# A nanobody on a small helical target: reading an interface one replacement at a time

## The starting design and how it sits

The target is a DUF5659 domain-containing protein from Geobacteraceae. The binder is a nanobody, and both chains are numbered sequentially from their first residue.

Target sequence: MRTEDIDLAAAIVASTGHQPTLSKTPSRHLQTFTFPDDAPIMAAAARFASGELVISAKHLLSCRSMLYRQMRGAR

Starting binder: QVQLQESGGGLVQAGGSLRLSCATSTHVSSFYFIAWFRQAPGKEREFVAVLTASTGSTDYANSVKNRFTISRDNAKNTVYLQMNSLKPEDTAVYYCAAVLESSFGKNAPKYLNWGQGTQVTVSS

Computed backbone of the complex, before any changes:
């Protein structure tokens, strides 16, 4: 499952513990977050998109900040 | 742009079974996932089940695990929710929702496409 949405990617990381792989989308200047096509990943995405994902706000924001730093390419 | 239409709701006695259908305007493989949600009067909407379109893998809310089965018929562009051993607490409006795979460059997983809902009433 691929997304350019860091908020969704952070929600999946925070709720499932799955880390995405990052790749660059040549035509959009944005990184793509890639997760396995697994039902738990899709359930997390469904709960987030429906507004019923319950998670610590601090934990969610920490995961988002970590992904943002990874996007900037600390190499 | 995608249309989802639920059907198959109705009144059923506790312990009974019902099969809901979610007819889609496009092939099921066009989605990342199709999911069922439900909302009872005065309660928050809750996740019920999800089907991963590419793999066919499924996951369920704990409250329906082992009683409900999500499945698909690709030839009919339809996703099903088989509901067995129904309880009065399963009474709700049931919604199907989905995300098109082609929309991922547009933050699509953040925005669900919703059906109109179908009422399920389980009497004791």

The nanobody meets two neighboring parts of the target. One is the beginning of the chain, Met1 to Asp5, which includes a short strand. The other is a helical stretch running from about Ala39 to Ser50, lined with small alanines and one prominent methionine, Met42.

All three binder loops take part. In CDR1, Tyr32 rests on target Met1, and Phe33 lies against Met42, Ala45 and Ala46. In CDR2, Val50 and Thr52 both touch Met42, while the side chains of Ser54, Thr55 and Ser57 hydrogen-bond around Asp37 and Ala39. In CDR3, Phe104 sits on Arg2, and Leu112 covers Ala49 and Ser50. Framework residues join in too: Phe37, Arg45, Phe47 and Trp114 line the far end of the helix, near Ser50 and Glu52.

Both the structures and the effects described below were computed from models of the interface, not measured at the bench. Each trial changes the best sequence so far, called the parent sequence, and a variant becomes the new parent only if it is predicted to do better.

## CDR1 at the start of the target chain

The first trial puts tryptophan in place of Tyr32, in CDR1, and proline in place of Ser103, in CDR3. In comparison to the parent sequence, the binder carrying both replacements shows no real change in predicted affinity for the target. Tyr32 touches only Met1, whereas Trp32 reaches Met1 and Asp37. Position 103 has no steady contact before or after. Meanwhile Phe104 loses its packing on Arg2, which may offset what the larger tryptophan gains. The parent sequence stays as it was.

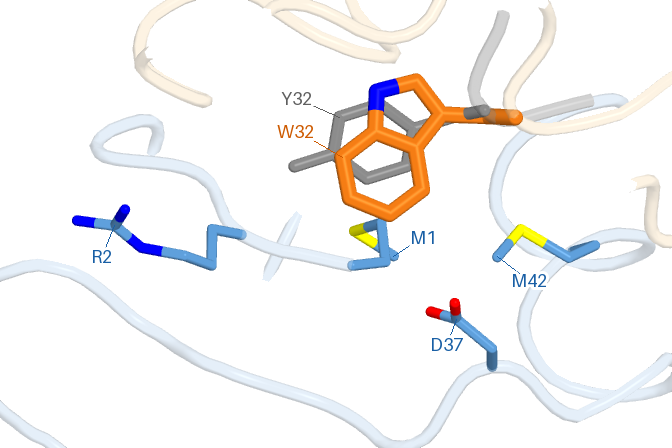
Tryptophan in place of Tyr32 (old side chain gray, new one orange), with target residues Met1, Arg2, Asp37 and Met42 in blue. Throughout, dashed lines are the polar contacts of just the one model drawn; only those that persist from model to model count as bonds in the text.

The second trial again puts tryptophan in place of Tyr32, this time with glycine in place of Ala53 in CDR2. The interface with the target after this pair of replacements is predicted to be plausibly more stable. Trp32 now packs on Met1, Arg2 and Met42, and Phe104 adds a contact with Glu4. Thr55 gives up its hydrogen bond to the backbone of Asp37. Position 53 makes no steady contact in either form. A broad aromatic side chain probably suits the two methionines, but the same tryptophan brought no gain beside Pro103, so the credit belongs to the pair. Both replacements are carried forward.

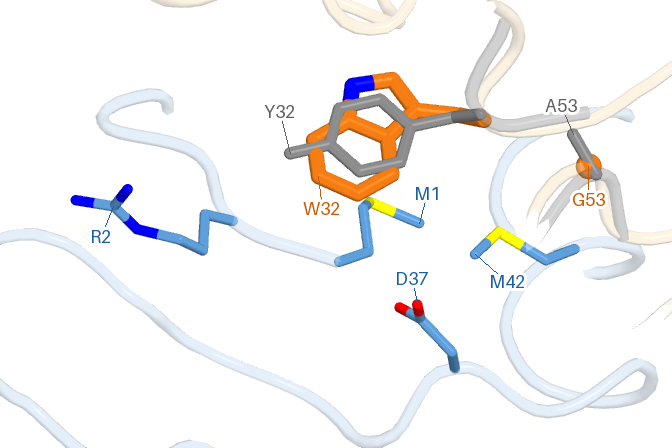
Tryptophan in place of Tyr32 and glycine in place of Ala53, near target residues Met1, Arg2, Asp37 and Met42.

## CDR2 over the helix, CDR3 over the strand

The third trial puts threonine in place of Val50 and asparagine in place of Asp59, both in CDR2. With these replacements, the association of this binder with the target seems, in the model, to deteriorate badly. In the parent sequence, Val50 packs on Ala39, Met42 and Ala43, and Asp59 packs on Ala39. In the variant, neither new residue can be placed with confidence, so there are no new contacts to read. Threonine is close to valine in size but brings a polar hydroxyl to a hydrophobic patch, which may be part of the problem. The share of Asn59 is unknown. The parent sequence is kept.

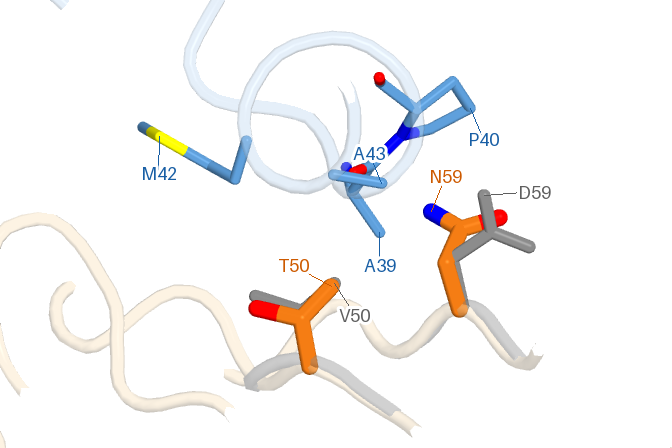
Asparagine in place of Asp59 and threonine in place of Val50, laid onto the earlier design's pose, with target residues Ala39, Pro40, Met42 and Ala43.

The fourth trial puts arginine in place of Ser57, in CDR2, and leucine in place of Phe104, in CDR3. This variant is predicted to bind the target worse. The Ser57 side chain hydrogen-bonds to the backbone of Ala39; Arg57 instead forms a salt bridge with Asp38. Phe104 packs on Arg2 and Glu4, while Leu104 only grazes Arg2. The smaller, non-aromatic leucine covers less of the target, and the new salt bridge does not appear to make up for the combined losses. Neither replacement is kept.

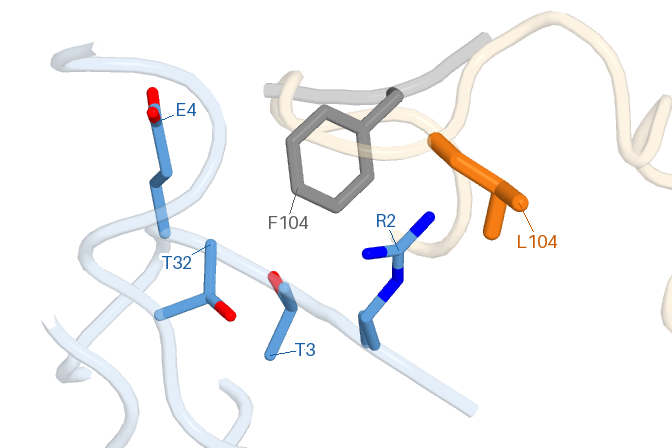
Leucine in place of Phe104, near target residues Arg2, Thr3, Glu4 and Thr32.

The fifth trial puts valine in place of Thr52, in CDR2, and glycine in place of Lys106, in CDR3. For binding to the target, this pair of replacements was beneficial, according to the prediction. Thr52 packs on Asp38, Ala39 and Met42; Val52 stays on Ala39 and Met42 and touches Asp37 instead of Asp38. Lys106 makes only light contact with Glu4 and Asp5, whereas the backbone of Gly106 hydrogen-bonds to Arg2. Phe104 loses its contact with Glu4. Valine's more hydrophobic side chain plausibly suits Ala39 and Met42, though the trial cannot separate the two changes. Both are carried forward.

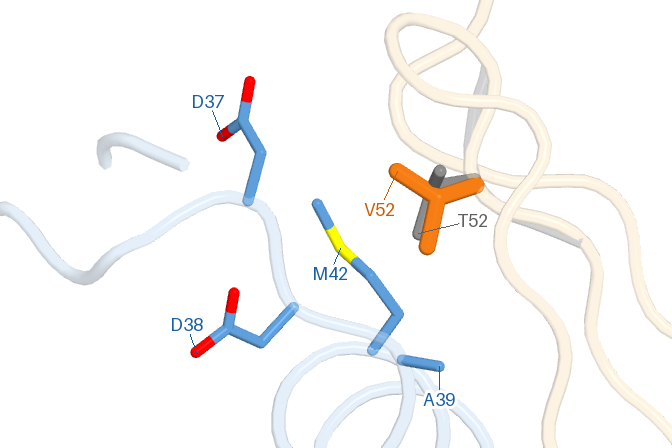
Valine in place of Thr52, near target residues Asp37, Asp38, Ala39 and Met42.

## CDR3 along the first strand, with CDR1 alongside

The sixth trial puts leucine in place of Asn107 and aspartate in place of Ala108, neighbors in CDR3. In comparison to the parent sequence, the binder carrying them shows a gain in predicted affinity for the target. Asn107 packs on Thr3 and Glu4. Leu107 packs on Met1 and Leu8 instead, and takes over the backbone hydrogen bonds to Arg2 and Thr3 that Ala108 had made. Asp108 ends up near Asp5, a like charge that should not help. Elsewhere, Arg45 gains a salt bridge with Glu52, and Phe104 moves onto Arg28. A hydrophobic leucine between Met1 and Leu8 is a likely contributor, but the two changes came together. Both are carried forward.

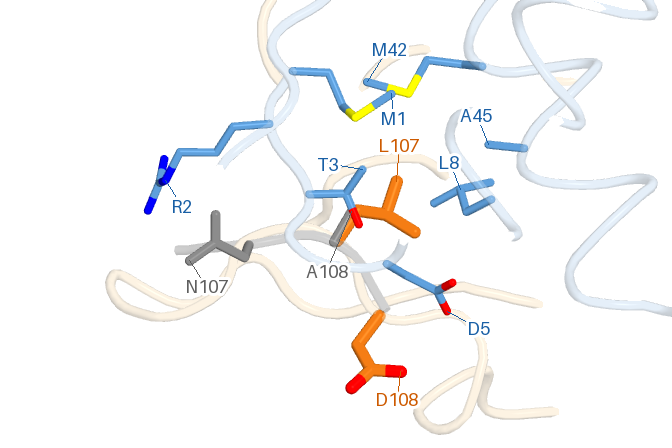
Leucine in place of Asn107 and aspartate in place of Ala108, near target residues Met1, Arg2, Thr3, Asp5, Leu8, Met42 and Ala45.

The seventh trial puts tyrosine in place of Phe33, in CDR1, and serine in place of Gly106, in CDR3. The interface with the target after these replacements is predicted to be plausibly less stable. Tyr33 keeps the contacts of Phe33 with Met42, Ala45 and Ala46. Gly106 lightly touches Arg2 and Thr3, and Ser106 touches nothing steadily. At the framework, Phe47 gains a backbone hydrogen bond to Glu52, but Arg45 loses both its packing and its salt bridge there. Losing that charge pairing may account for some of the drop. The parent sequence is unchanged.

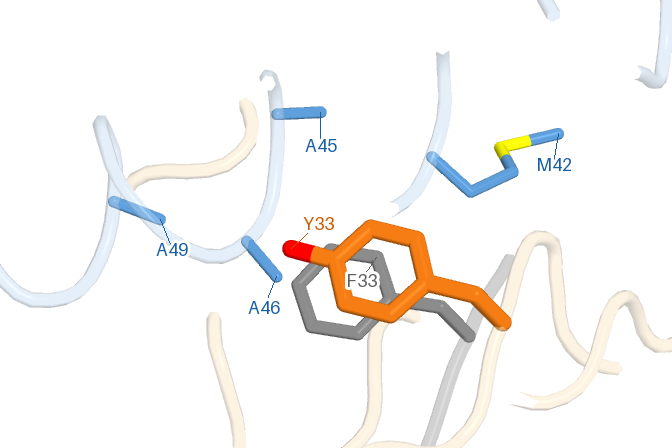
Tyrosine in place of Phe33, near target residues Met42, Ala45, Ala46 and Ala49.

The eighth trial puts tryptophan in place of Leu107 and glutamate in place of Asp108. With this pair, the association of the binder with the target seems to deteriorate in the prediction. Trp107 keeps Met1, Leu8 and the backbone hydrogen bonds, and adds Ala45 and Ala49. Glu108 lies near both Glu4 and Asp5, where Asp108 was near Asp5 alone. Phe33 loses Ala45, and Phe37 loses Glu52. More contact at position 107 is therefore not enough; the bulky tryptophan may be crowding Phe33 off the helix. The parent sequence stands.

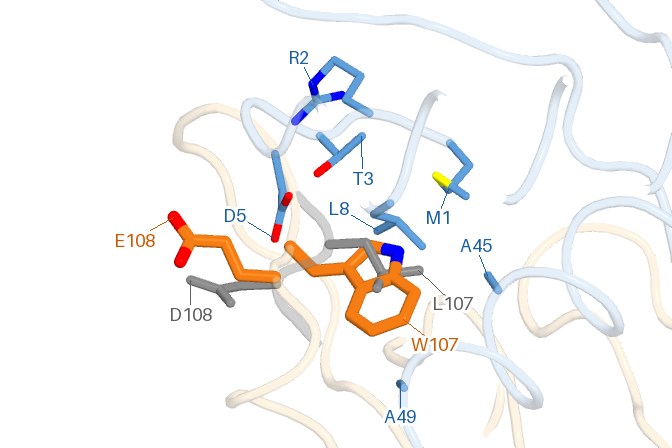
Tryptophan in place of Leu107 and glutamate in place of Asp108, near target residues Met1, Arg2, Thr3, Asp5, Leu8, Ala45 and Ala49.

The ninth trial puts glycine in place of Phe104 and leucine in place of Gly106. This variant is predicted to bind the target about as well as the parent sequence. Phe104 packs on Arg28; Gly104 gives that up, but its backbone hydrogen-bonds to Arg2. Leu106 packs on Arg2, Thr3 and Glu4, which Gly106 barely reaches. In exchange, Trp32 loses Arg2 and Met42, and Leu107 loses Leu8. Gains and losses plausibly cancel. Neither replacement is carried forward.

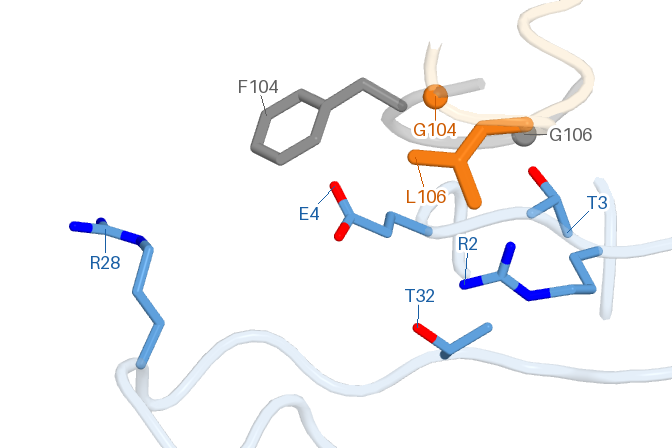
Leucine in place of Gly106 and glycine in place of Phe104, near target residues Arg2, Thr3, Glu4, Arg28 and Thr32.

## Around Arg28 and Ala39

The tenth trial puts lysine in place of Thr58, in CDR2, and tyrosine in place of Phe104. For binding to the target, these replacements were inconsequential, as far as the model can tell. Position 58 only skims Ala39 in either form, and Tyr104 packs on Arg28 just as Phe104 does. Keeping an aromatic ring there may be why so little changes. The parent sequence stays.

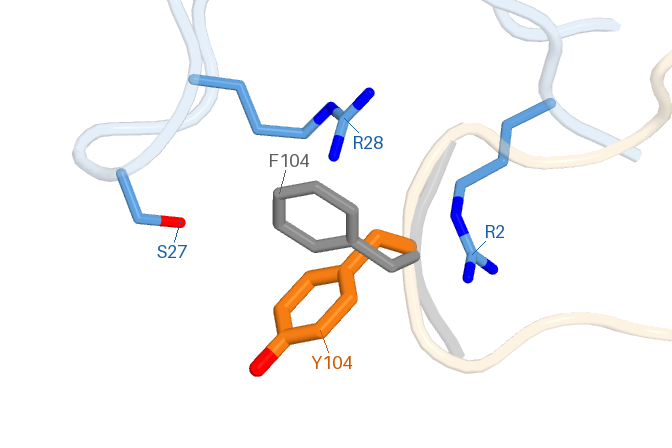
Tyrosine in place of Phe104, near target residues Arg2, Ser27 and Arg28.

The eleventh trial puts aspartate in place of Ser57 and arginine in place of Gly106. In comparison to the parent sequence, the binder carrying them shows a loss of predicted affinity for the target. Ser57 and Asp57 both lie lightly against Asp37 and Ala39, but aspartate brings a negative charge close to Asp37, a plausible penalty. Arg106 has no steady contact. Phe104 loses Arg28, and Leu107 loses its backbone hydrogen bond with Arg2. Neither replacement is kept.

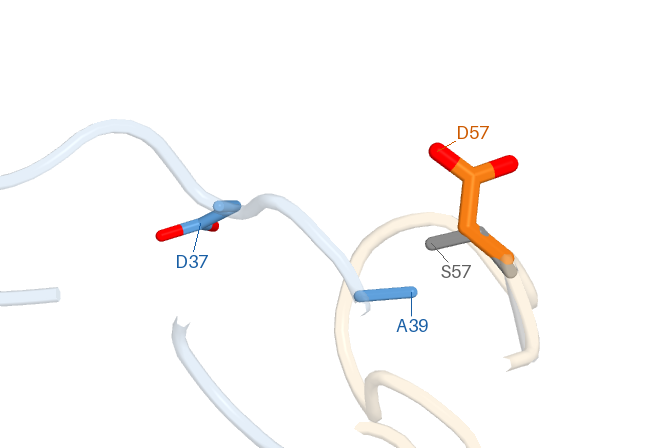
Aspartate in place of Ser57, near target residues Asp37 and Ala39.

## Position 52 and its CDR3 neighbors

The twelfth trial puts leucine in place of Val52 and histidine in place of Gly105. The interface with the target after these replacements is predicted to be plausibly much less stable. Leu52 keeps the contacts of Val52 with Asp37, Ala39 and Met42 and adds Asp38. Gly105 pairs with Glu4 backbone to backbone, and His105 still hydrogen-bonds to Glu4. Leu107 even gains Ala45. However, Trp32 loses Arg2 and Met42, and Phe33 loses Ala45. The longer leucine may disturb the packing around Met42, though the contacts alone hardly explain so large a drop. The parent sequence is kept.

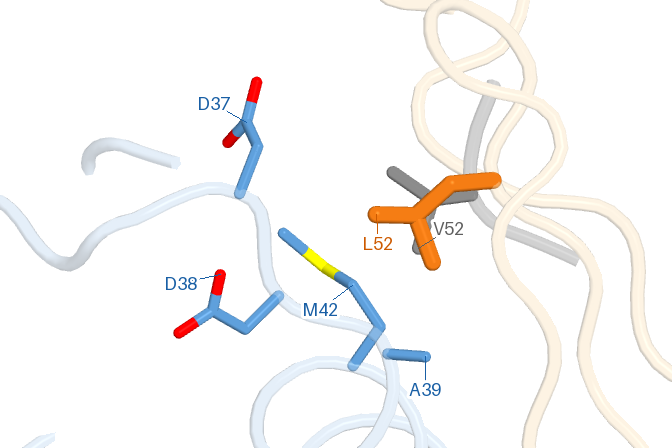
Leucine in place of Val52, near target residues Asp37, Asp38, Ala39 and Met42.

The thirteenth trial puts phenylalanine in place of Val52 and arginine in place of Leu107. With them, the association of this binder with the target seems, by prediction, to deteriorate severely. Neither new side chain can be placed reliably, so only the old contacts can be discussed: Val52 on Asp37, Ala39 and Met42, and Leu107 on Met1 and Leu8. A charged arginine is a poor match for Met1 and Leu8, which probably contributes. The parent sequence remains.

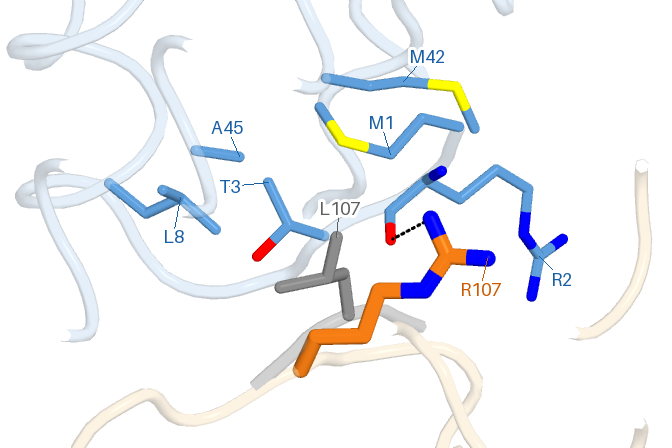
Arginine in place of Leu107, near target residues Met1, Arg2, Thr3, Leu8, Met42 and Ala45.

## The CDR3 tip near Arg28

The fourteenth trial puts aspartate in place of Thr55, in CDR2, and aspartate in place of Phe104. This variant is predicted to bind the target about as well as before. Position 55 stays in light contact with Asp37. Asp104 only brushes Arg28, where Phe104 packed, and Arg45 loses its packing and salt bridge with Glu52. The opposite charges of Asp104 and Arg28 may compensate for some of this. Neither aspartate is carried forward.

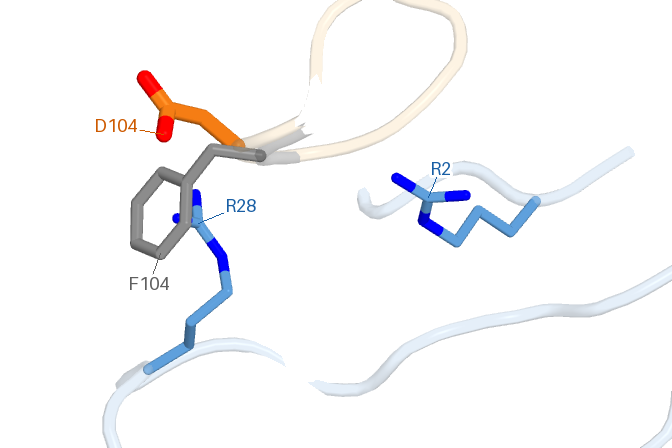
Aspartate in place of Phe104, near target residues Arg2 and Arg28.

The fifteenth trial puts asparagine in place of Ser102 and tyrosine in place of Phe104. For binding to the target, this pair was harmful, the model suggests. Ser102 lightly touches Arg2, and Asn102 does not. Tyr104 again packs on Arg28, and Phe47 gains a backbone hydrogen bond to Glu52. Because Tyr104 was neutral beside Lys58, suspicion falls on Asn102, though the contacts give no clear reason. The parent sequence stays.

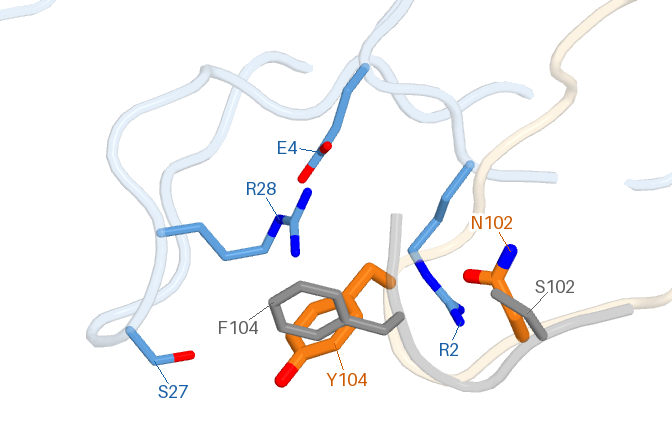
Tyrosine in place of Phe104 and asparagine in place of Ser102, near target residues Arg2, Glu4, Ser27 and Arg28.

## The CDR1 aromatic and the length of CDR3

The sixteenth trial puts leucine in place of both Phe33 and Phe104. In comparison to the parent sequence, the binder carrying them shows a large loss of predicted affinity for the target. Leu33 holds Met42 and Ala46 but loses Ala45. Leu104 merely grazes Arg28, and Pro109 loses Asp5. Leucine is smaller than phenylalanine and has no ring, so it probably fills both sites less well. Both replacements are dropped.

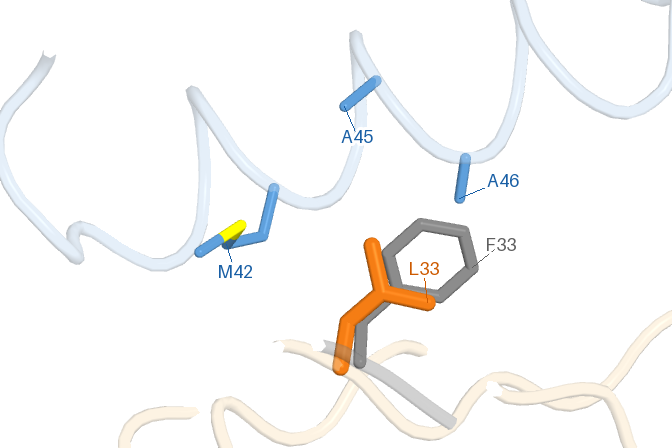
Leucine in place of Phe33, near target residues Met42, Ala45 and Ala46.

The seventeenth trial puts alanine in place of Ser103 and proline in place of Gly106. The interface with the target after these replacements is predicted to be plausibly less stable. Position 103 keeps its faint contact with Arg2. Pro106 touches Glu4 lightly rather than Arg2 and Thr3, and next to it Leu107 loses both Met1 and its backbone hydrogen bond with Arg2. Proline's rigid backbone may be what disturbs this stretch. The parent sequence is kept.

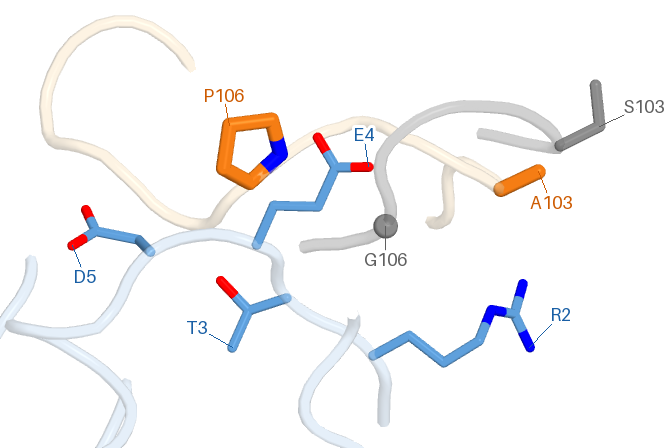
Proline in place of Gly106 and alanine in place of Ser103, with the old binder laid onto the new pose, near target residues Arg2, Thr3, Glu4 and Asp5.

The eighteenth trial puts alanine in place of Phe104 and serine in place of Leu112. With these, the association of the binder with the target seems, in the computed picture, to deteriorate strongly. Ala104 has no steady contact. Leu112 packs on Ala49 and Ser50, while Ser112 only skims Ala49. Phe33 also loses Ala45, and Leu107 loses Leu8. Trading two large hydrophobic side chains for small ones probably leaves the interface poorly filled. Neither is carried forward.

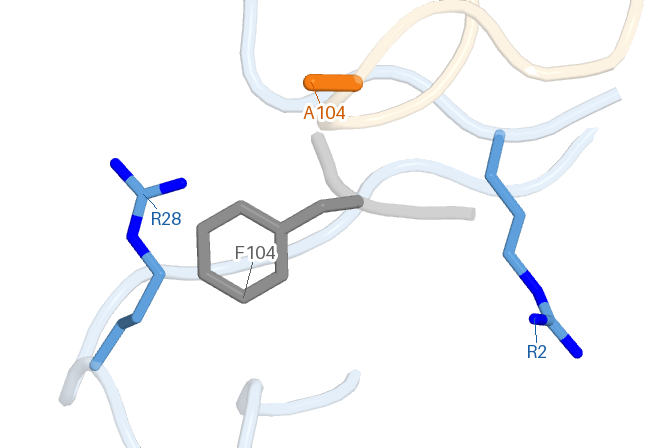
Alanine in place of Phe104, near target residues Arg2 and Arg28.

The nineteenth trial puts tyrosine in place of Phe33 and leucine in place of Val52. This variant is predicted to bind the target much worse. Tyr33 keeps Met42 but loses Ala45 and Ala46. Leu52 again adds Asp38 to the contacts of Val52. Phe37 loses Glu52, and Arg45 loses its hydrogen bond to the backbone of Ser50. The extra length of Leu52 may push neighboring residues out of place, but the two changes cannot be separated. The parent sequence stays.

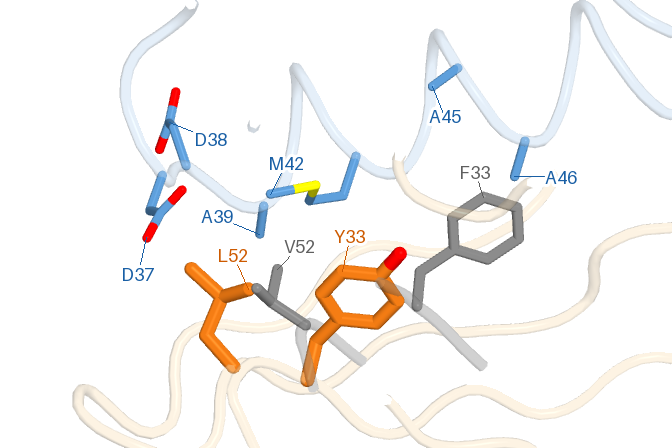
Leucine in place of Val52 and tyrosine in place of Phe33, near target residues Asp37, Asp38, Ala39, Met42, Ala45 and Ala46.

## The best design

The best design overall is the one from the sixth trial, predicted to bind far better than the start. It carries Trp32, Val52, Gly53, Gly106, Leu107 and Asp108.

Final binder: QVQLQESGGGLVQAGGSLRLSCATSTHVSSFWFIAWFRQAPGKEREFVAVLVGSTGSTDYANSVKNRFTISRDNAKNTVYLQMNSLKPEDTAVYYCAAVLESSFGGLDPKYLNWGQGTQVTVSS

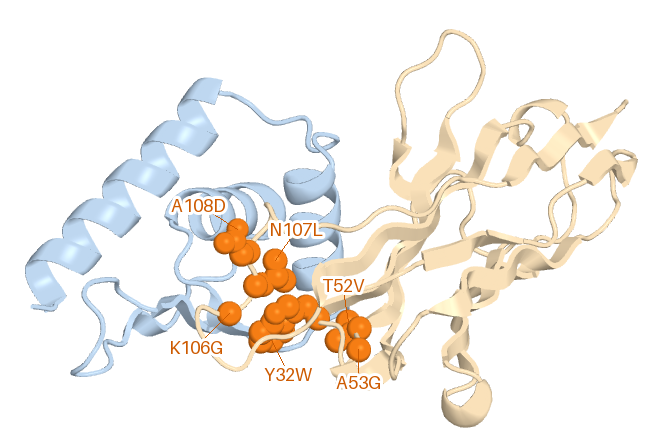
The whole final complex, with the target in pale blue, the binder in pale orange, and the side chains that differ from the start as orange spheres.

## What this target wants from a binder

The predictions favor a hydrophobic, closely fitted surface over the helix around Met42, Ala45 and Ala46. Position 33 favors phenylalanine: tyrosine and leucine appear only in losing pairs. Position 52 favors the compact valine, since leucine and phenylalanine both accompany large losses, even where leucine makes more contacts. Val50 and Leu112 also look worth keeping, though each was tested only once, alongside another change.

At the start of the target chain, tryptophan at position 32 can cover Met1 and Met42, though its benefit appeared in only one of two pairings. Position 107 favors a medium-sized hydrophobic residue: leucine fits Met1 and Leu8, while tryptophan and arginine came with losses. Next to it, glycine at 106 is a sound default. Leucine was tolerated there in one pairing, whereas serine, arginine and proline all came with losses.

Position 104, near Arg28, is more forgiving. Tyrosine, glycine and aspartate each held level in at least one pairing, while leucine and alanine appeared only in losing ones. Ser57 is best left alone, as both charged replacements came with losses.

The main things to avoid are polar or charged side chains against the hydrophobic patch, extra bulk where the fit is already close, and added negative charge near Asp37. A longer list of contacts did not reliably mean a better prediction. Since every trial changed two residues at once, these are preferences to test, not settled rules.